# Reading a Nanobody Interface, One Change at a Time

Our target is a winged helix DNA-binding domain-containing protein from *Microbacterium*, perhaps just one domain of it. Winged helix domains are a common fold, best known for binding DNA. The binder is a nanobody, a single antibody domain that usually grips its target with three loops, CDR1 to CDR3.

Every structure and verdict below is a model's computed opinion of the interface, not a bench measurement.

Target sequence: MNGTTWLSGANADSPRVSPVHRVRLAPAAARLWRVVAPDGRVIGHLQALGDGPSVRWVAKRFHVASRAFRELGEFWSADDAVQSLLFAR

Starting binder sequence: QVQLVESGGGLVQAGGSLRLSCGASGTISSFFLMGWYRQASGKQRELVASINSGGRTIYADSVKGRFTISRDNAKNTVYLQMNSLKPEDTAVYYCKAVTYYGRAFTDYWGQGTQVTVSS

In silico complex, binder last:
């Protein structure tokens, strides 16, 4: 485990992210996680849309100038959403 | 000091192909993310494709099925094979790479290479 133990009932919606991206996912709300860099900075958010095998992952980043979240896209895997956040920085 | 150098841009007729390359110079161990952005005149810069060190790729919808990103980790080089080019693909293409150094992510950008697709 990458330092996290997941209960069986919670794992259907839990994001799976490759350690190659060197981020940590911290829960922010029921279906929302902060994507946290190793230095503790939040680089964006992941939001789960739907549930079960049809779940999609929305990558979001807060834009200070517009004071709003901007969606980078919807992805079938959380790993792709994280990669998009990292590359868009 | 690390520099990214793009090559392979040029003028091509619609339906044609080009292959872009981007190599790193200077002292650096590796990039975990590499890829391409493009910027057409008067428009915002947009993602084209990215690839991580494990080979996982992401493409913009506008290029899926036509463009292929690949990388050579030993050479710290990323490639973009662009097939079935359209005039809408005309832009300056920028290489970007991301490394992890210290406790922070660091971004590197190339200077850009012009791709022009004529009718």
């Amino acid at each position: 485990m990458n330092g996290t133990t997941w209960l069986s009932g919670a794992n259907a919606d839990s994001p799976r992210v490759s350690p190659v991206h060197r981020v940590r996912l911290a829960p922010a709300a029921a279906r929302l996680w902060r994507v946290v860099a190793p230095d503790g900075r939040v680089i964006g958010h992941l939001q789960a849309l739907g549930d079960g095998p049809s779940v999609r992952w929305v990558a979001k980043r807060f834009h200070v100038a517009s004071r709003a979240f901007r969606e980078l896209g919807e992805f079938w895997s959380a790993d792709d959403a994280v990669q998009s956040l990292l590359f868009a920085r | 000091q690390v520099q990214l150098v793009e090559s392979g841009g040029g003028l091509v007729q619609a339906g044609g192909s080009l292959r872009l390359s981007c190599g790193a110079s200077g002292t650096i161990s590796s990039f975990f993310l590499m890829g391409w952005y493009r910027q057409a005149s008067g428009k915002q810069r947009e993602l084209v494709a990215s690839i991580n060190s494990g080979g996982r790729t992401i493409y913009a919808d506008s290029v899926k099925g036509r463009f292929t990103i690949s990388r050579d980790n030993a050479k710290n080089t990323v490639y973009l094979q662009m097939n079935s080019l359209k005039p809408e693909d005309t832009a300056v293409y920028y290489c970007k790479a991301v490394t992890y150094y210290g406790r922070a992510f660091t971004d590197y950008w190339g200077q850009g290479t012009q791709v022009t697709v004529s009718s």

Residues are numbered straight along each chain. The site on the target centers on its C-terminal helix, where D79, D80 and Q83 offer charge and polarity, L86 and F87 offer grease, and R89 sits just beyond. Beside it lie H21, R22 and V23, and a loop with A37, P38 and D39.

In the starting model, the binder's L33, Y37, L47 and K96 gather around the target's F87. Its R56 pairs with D80, its D107 pairs with R89, and its F105 spreads across R22, V23, A37, P38, L86 and R89. Each mutant below changes the baseline, meaning the best design so far.

## 1. Y100R

Y100 sits in CDR3 and rests against the target's R22 and P38. The change swaps its aromatic ring for a long, positively charged side chain. After Y100R, does the binder bind the target more or less avidly?

Result: Less avidly, the model predicts, so the baseline stays. R100 gains a side-chain hydrogen bond to the backbone of V20 but loses P38, and F105 no longer touches R22 or V23. A likely reason is that R100 puts positive charge beside the target's own positive R22.

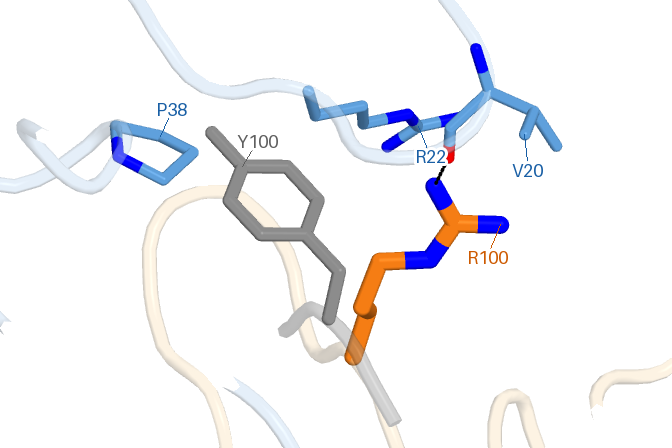
Y100R, with the old side chain in gray, the new one in orange and the target's V20, R22 and P38 in blue. Here and below, any dashes link polar atoms that lie close in one sampled model; only those that persist from model to model count as bonds in the text.

## 2. Y100W

Here the same tyrosine, in contact with R22 and P38, becomes a larger aromatic. Answer with up, down or flat: how does the Y100W mutant affect binding?

Result: Flat, by prediction, and the baseline stays. W100 keeps both R22 and P38, while the binder's F32 picks up H21 and its R103 picks up P38. One aromatic probably does much the same job as the other here.

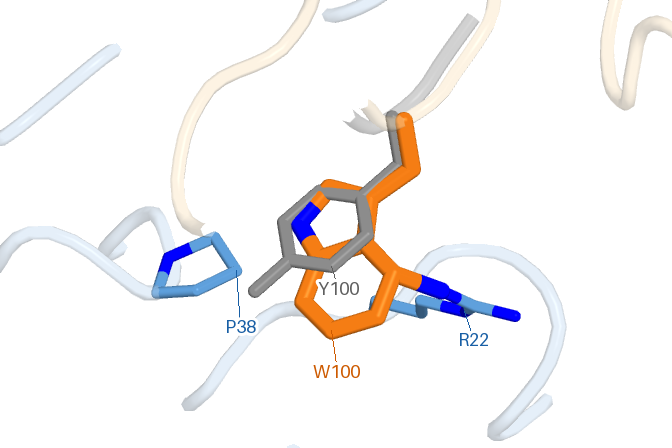
Y100W, shown with the target's R22 and P38.

## 3. V98Y

V98, also in CDR3, lies at the edge of the interface, only just within reach of the target's L86, F87 and R89. The change puts a bulky aromatic in place of a small greasy side chain. Does V98Y hurt the binder's binding?

Result: Yes, by a wide margin in the prediction, and the baseline stays. The model can't place this mutant on the target reliably, so there are no new contacts to read. Tyrosine's extra bulk may be too much for this spot.

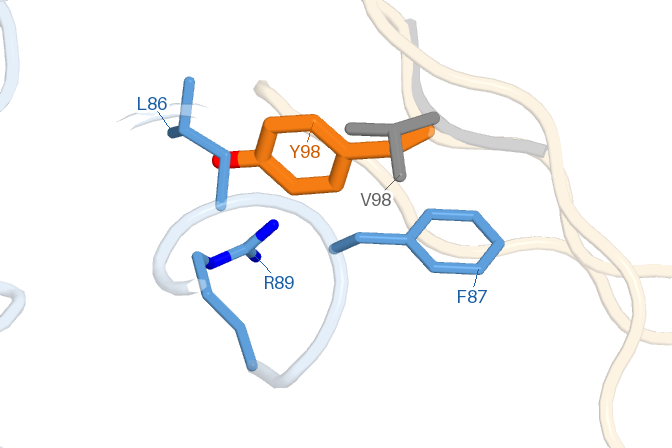
V98Y, laid onto the earlier design's pose, with the target's L86, F87 and R89.

## 4. F105E

F105 is the broadest contact in CDR3. It packs against R22, V23, A37, P38, L86 and R89, and its backbone hydrogen-bonds to R89. The change replaces a large greasy ring with a negative charge. Does F105E cost us anything in binding to the target?

Result: No cost is predicted; binding holds, and the baseline stays. E105 gives up most of that packing and sits near the like-charged D39, but it keeps R89 and forms a salt bridge with the target's R41. That new charge pair may offset the lost grease.

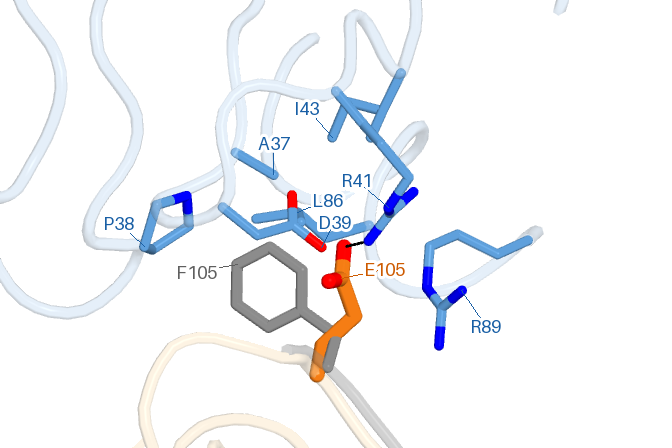
F105E, shown with the target's A37, P38, D39, R41, I43, L86 and R89.

## 5. Y100K

Back at Y100, against R22 and P38, this mutant tries lysine, another long, positive side chain. Tighter or looser binding after Y100K?

Result: Much looser, according to the prediction, and the baseline stays. The model gives no trustworthy placement, so the contacts can't explain the drop. Positive charge facing R22 is again a plausible culprit, as with Y100R.

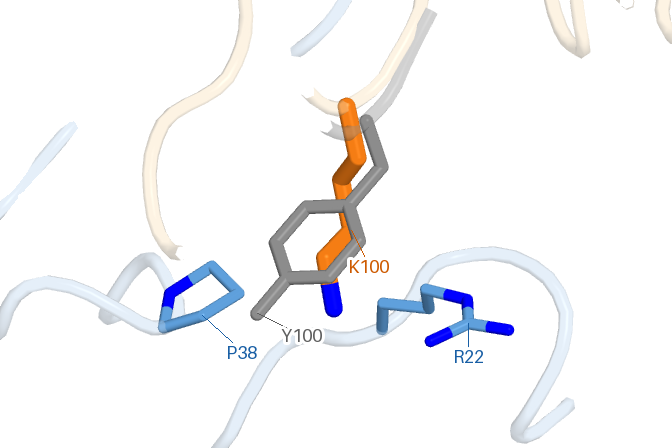
Y100K, shown with the target's R22 and P38.

## 6. L33G

L33, in CDR1, packs against the target's Q83, L86 and F87. Glycine has no side chain to put there. So if we introduce L33G, does binding go down?

Result: Yes, it drops sharply in the prediction, and the baseline stays. No dependable pose comes back for this mutant. The simplest inference is that the site misses leucine's greasy bulk against L86 and F87.

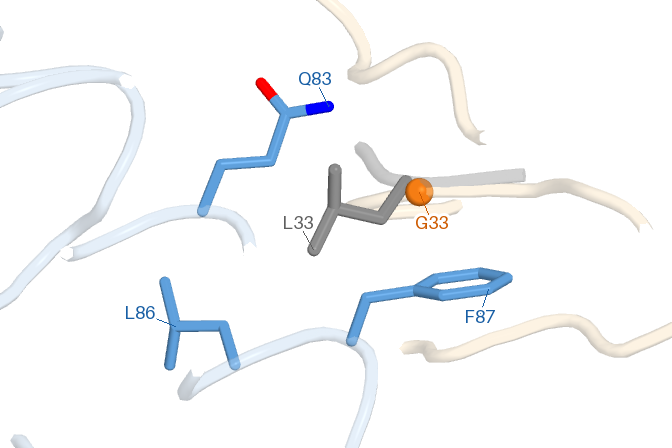
L33G, shown with the target's Q83, L86 and F87.

## 7. S50T

S50, in CDR2, hydrogen-bonds to Q83 and packs against F87. Threonine keeps the hydroxyl and adds a methyl group. After S50T, does the binder hold the target more or less avidly?

Result: Apparently neither; predicted binding looks unchanged, and the baseline stays. T50 packs against both Q83 and F87 but loses the hydrogen bond, while F32 reaches H21. The extra packing may make up for the lost bond.

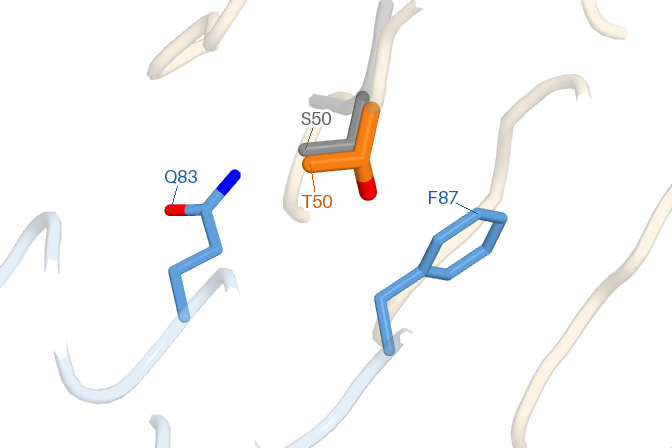
S50T, shown with the target's Q83 and F87.

## 8. F31S

F31 is in CDR1 beside F32, but unlike its neighbor it has no steady contact with the target. The change trades a big greasy ring for a small polar side chain. Up, down or flat: what does F31S do to binding?

Result: Up, by prediction, and F31S joins the baseline. S31 doesn't touch the target either. The only contact gained is elsewhere, where the binder's N52 now packs against V20, and that is too little to explain the improvement.

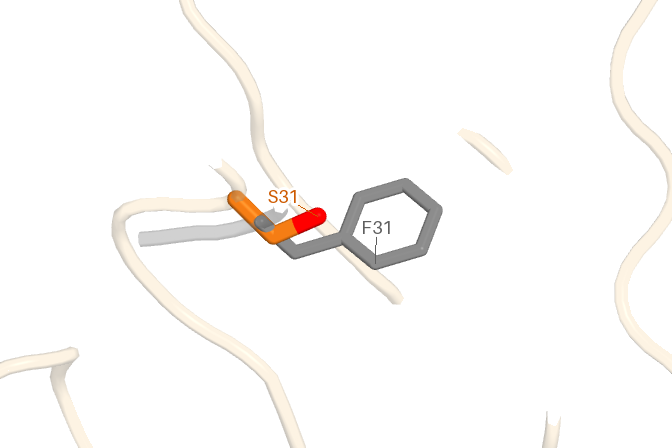
F31S, with no target residue close enough to be drawn.

## 9. Y100L

In the new baseline, Y100 packs against R22 alone. This change replaces the tyrosine with leucine, which is smaller, greasy and uncharged. Does Y100L hurt the binder's binding?

Result: No, it is predicted to help, and Y100L joins F31S in the baseline. L100 packs against both R22 and P38. A compact nonpolar side chain seems to suit this spot next to the proline.

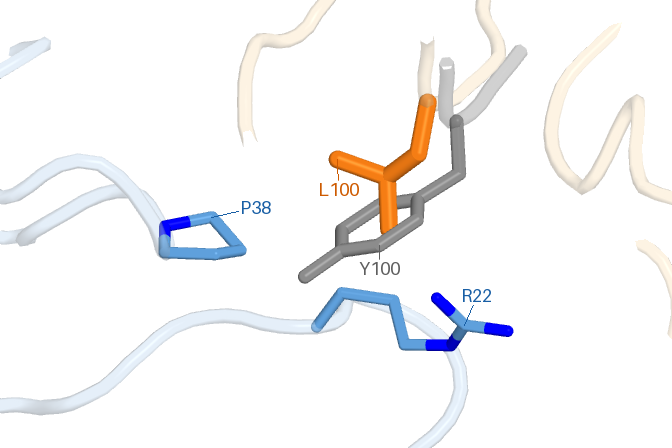
Y100L, shown with the target's R22 and P38.

## 10. G54R

G54, in CDR2, only grazes the target's V20. Arginine brings length and positive charge. Does G54R cost us anything in binding to the target?

Result: No cost is predicted; binding holds, and the baseline stays. R54 does pack against V20, but N52 lets go of that same residue and R56 loses its packing on D79. The gain and the losses may roughly cancel.

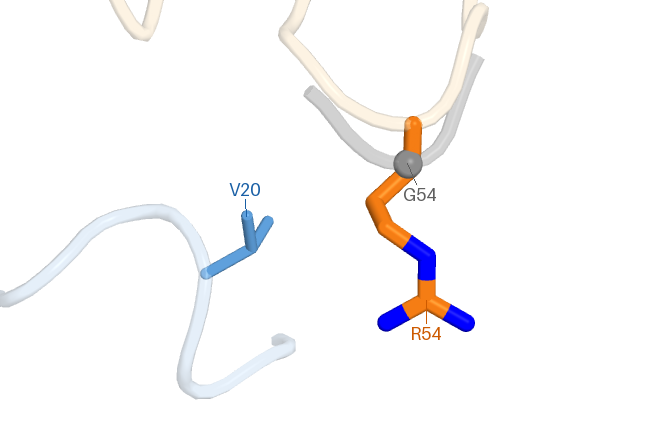
G54R, shown with the target's V20.

## 11. T106N

T106, near the end of CDR3, comes only marginally close to R89. Asparagine is another uncharged polar residue of similar size. Tighter or looser binding after T106N?

Result: Neither, really, in the model's view, and the baseline stays. N106 has the same marginal contact with R89. A mild swap at a spot that does little would be expected to change little.

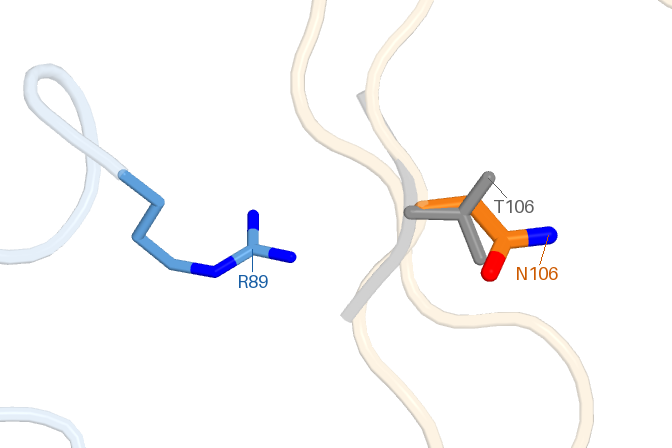
T106N, shown with the target's R89.

## 12. A104K

A104, in CDR3, has only a faint contact with D39. Lysine puts a positive charge near that negative residue. So if we introduce A104K, does binding go down?

Result: No, it holds steady in the prediction, and the baseline stays. K104 touches D39 as faintly as alanine did, with no salt bridge modelled. R56 gains packing on Q83, with no visible benefit.

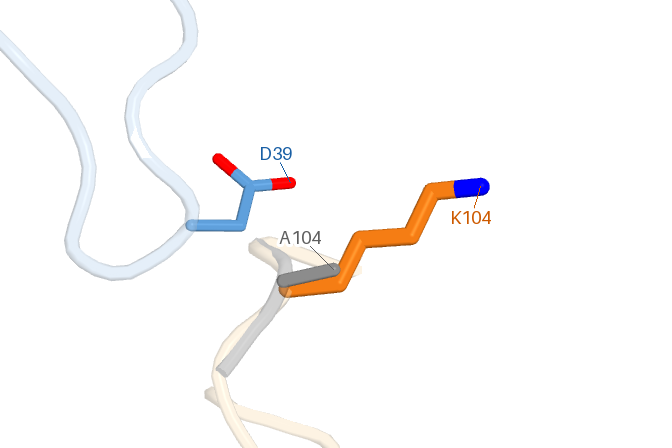
A104K, shown with the target's D39.

## 13. V98I

V98 is still at the margin of L86, F87 and R89. This time the change adds just one carbon and stays greasy. After V98I, does the binder bind more or less avidly?

Result: Apparently neither; predicted binding looks unchanged, and the baseline stays. I98 packs against F87, while F105 loses its backbone hydrogen bond to R89. The spot appears to accept a small increase in size, unlike the jump to tyrosine.

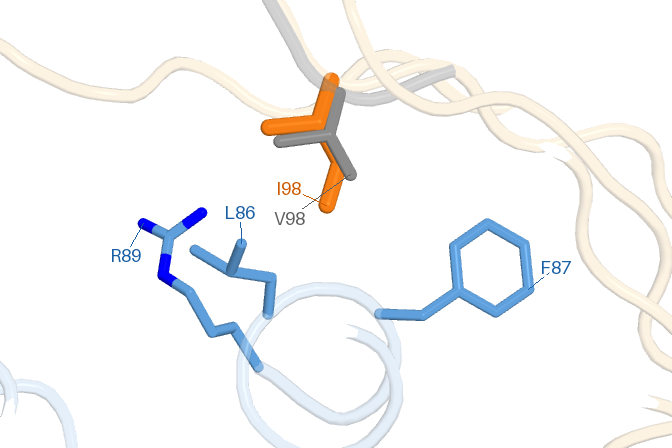
V98I, shown with the target's L86, F87 and R89.

## 14. I58G

I58, in CDR2, packs against D80 and Q83. Glycine removes the whole side chain. Up, down or flat: how does I58G affect binding?

Result: Flat, by prediction, and the baseline stays. G58 scarcely meets Q83, and N52 loses its packing there, though R56 gains some. Those contacts alone would suggest a loss, so they don't fully explain the result.

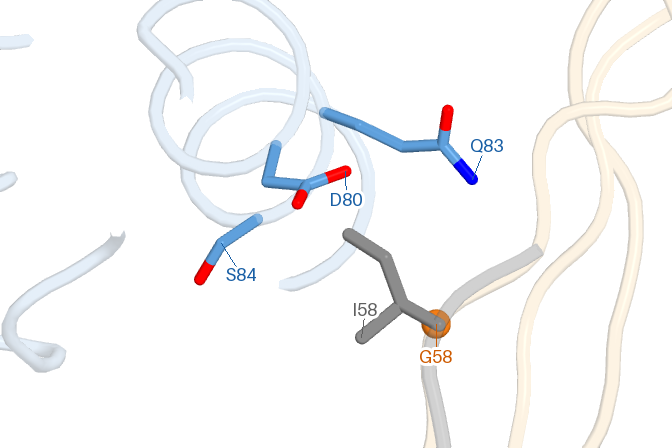
I58G, shown with the target's D80, Q83 and S84.

## 15. D107S

D107, at the end of CDR3, forms a salt bridge with R89. Serine is polar but carries no charge. Does D107S hurt the binder's binding?

Result: No, predicted binding is essentially unchanged, and the baseline stays. S107 hydrogen-bonds to the backbone of R89 instead. R56 loses D79 and F105 loses I43, but the new polar contact may cover much of the difference.

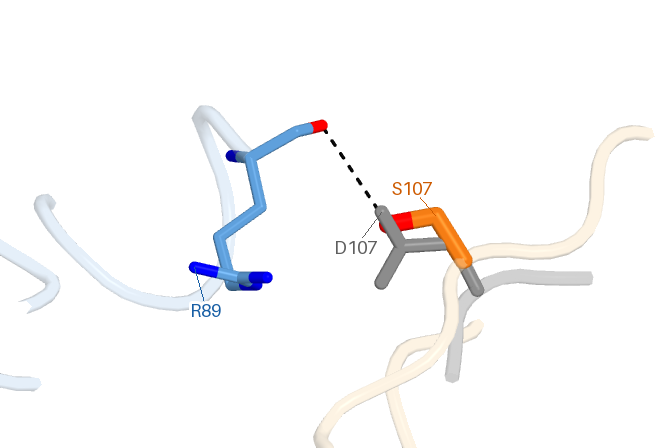
D107S, shown with the target's R89.

## 16. F105V

In the current baseline, F105 packs against R22, V23, A37, P38, I43, L86 and R89, with its backbone hydrogen-bonded to R89. Valine is still greasy but much smaller. Does F105V cost us anything?

Result: Yes, a large loss is predicted, and the baseline stays. V105 keeps the backbone bond and its packing on R89, but every other contact goes, and R103 no longer packs against D39. Valine is probably too small to cover this surface, and it has no charge to offer in exchange.

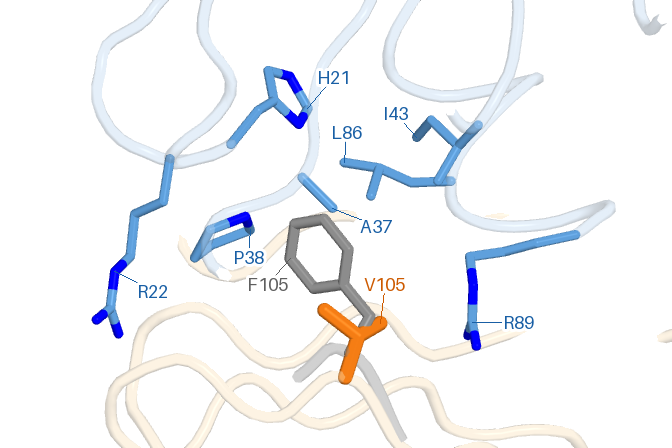
F105V, shown with the target's H21, R22, A37, P38, I43, L86 and R89.

## 17. L100H

L100 now packs against R22 and P38. Histidine brings back a ring, but a more polar one. Tighter or looser binding after L100H?

Result: Looser, the model predicts, and the baseline stays. H100 keeps R22 but loses P38, and F105 drops R22 and I43. Histidine's polarity may suit this spot less well than leucine's grease.

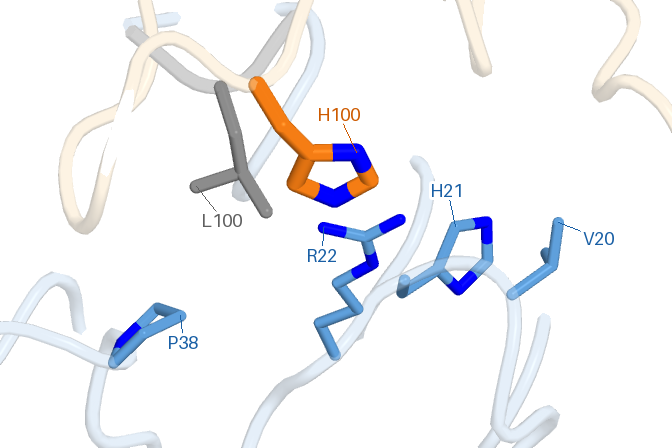
L100H, shown with the target's V20, H21, R22 and P38.

## 18. S53Y

S53, in CDR2, has only a glancing contact with V20. Tyrosine is far larger and aromatic. So if we introduce S53Y, does binding go down?

Result: No, it holds steady in the prediction, and the baseline stays. For all its size, Y53 comes no closer to V20 in any meaningful way, and F105 loses I43. The added ring seems to find little to pack against.

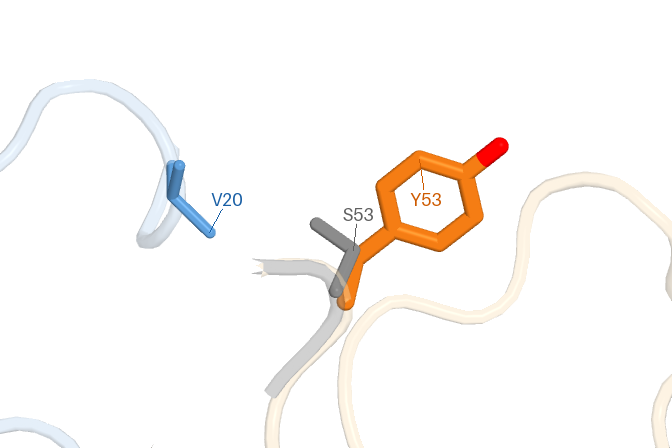
S53Y, shown with the target's V20.

## The design that comes out on top

The best design carries F31S + Y100L, and it is predicted to bind far better than the start. The model is only moderately confident in its interface.

Final binder sequence: QVQLVESGGGLVQAGGSLRLSCGASGTISSSFLMGWYRQASGKQRELVASINSGGRTIYADSVKGRFTISRDNAKNTVYLQMNSLKPEDTAVYYCKAVTLYGRAFTDYWGQGTQVTVSS

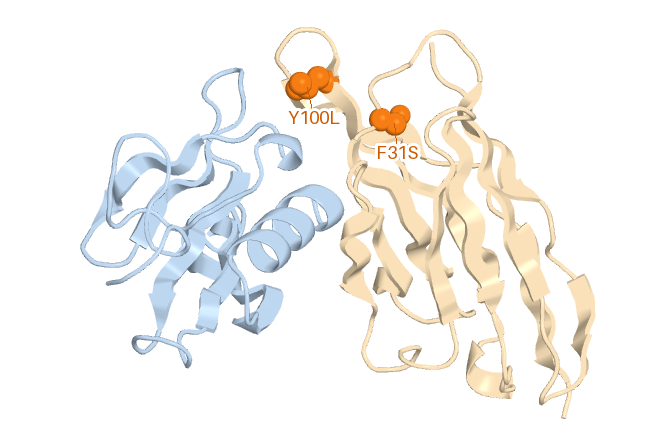
The whole final complex, with the target in pale blue, the binder in pale orange and the changed side chains, S31 and L100, as orange spheres.

## What this target wants from a binder

The predictions favor a greasy core around the target's L86 and F87. The binder's L33 appears to need its bulk, since glycine there is predicted to be very costly. Nearby V98 tolerates isoleucine but not tyrosine, so keep that side chain small and nonpolar.

Position 105 should cover a lot of surface. Phenylalanine does this well and valine falls far short. Glutamate held level in the earlier baseline, perhaps through its salt bridge with R41, so grease may not be the only answer.

Position 100, facing R22 and P38, favors an uncharged, largely nonpolar side chain. Leucine does best, tyrosine and tryptophan are about equal, and histidine, arginine and lysine all lose ground. Avoid positive charge here above all.

Other positions look forgiving. S50, I58 and D107 touch the target, yet the changes tried there made little predicted difference. New side chains at 53, 54, 104 and 106 brought no gain. F31S suggests that a residue away from the interface can still matter, though the contacts don't say why.

The pairing of R56 with D80 and the bond from K96 to the backbone of F87 look sensible, but neither residue was ever changed, so their importance remains an inference.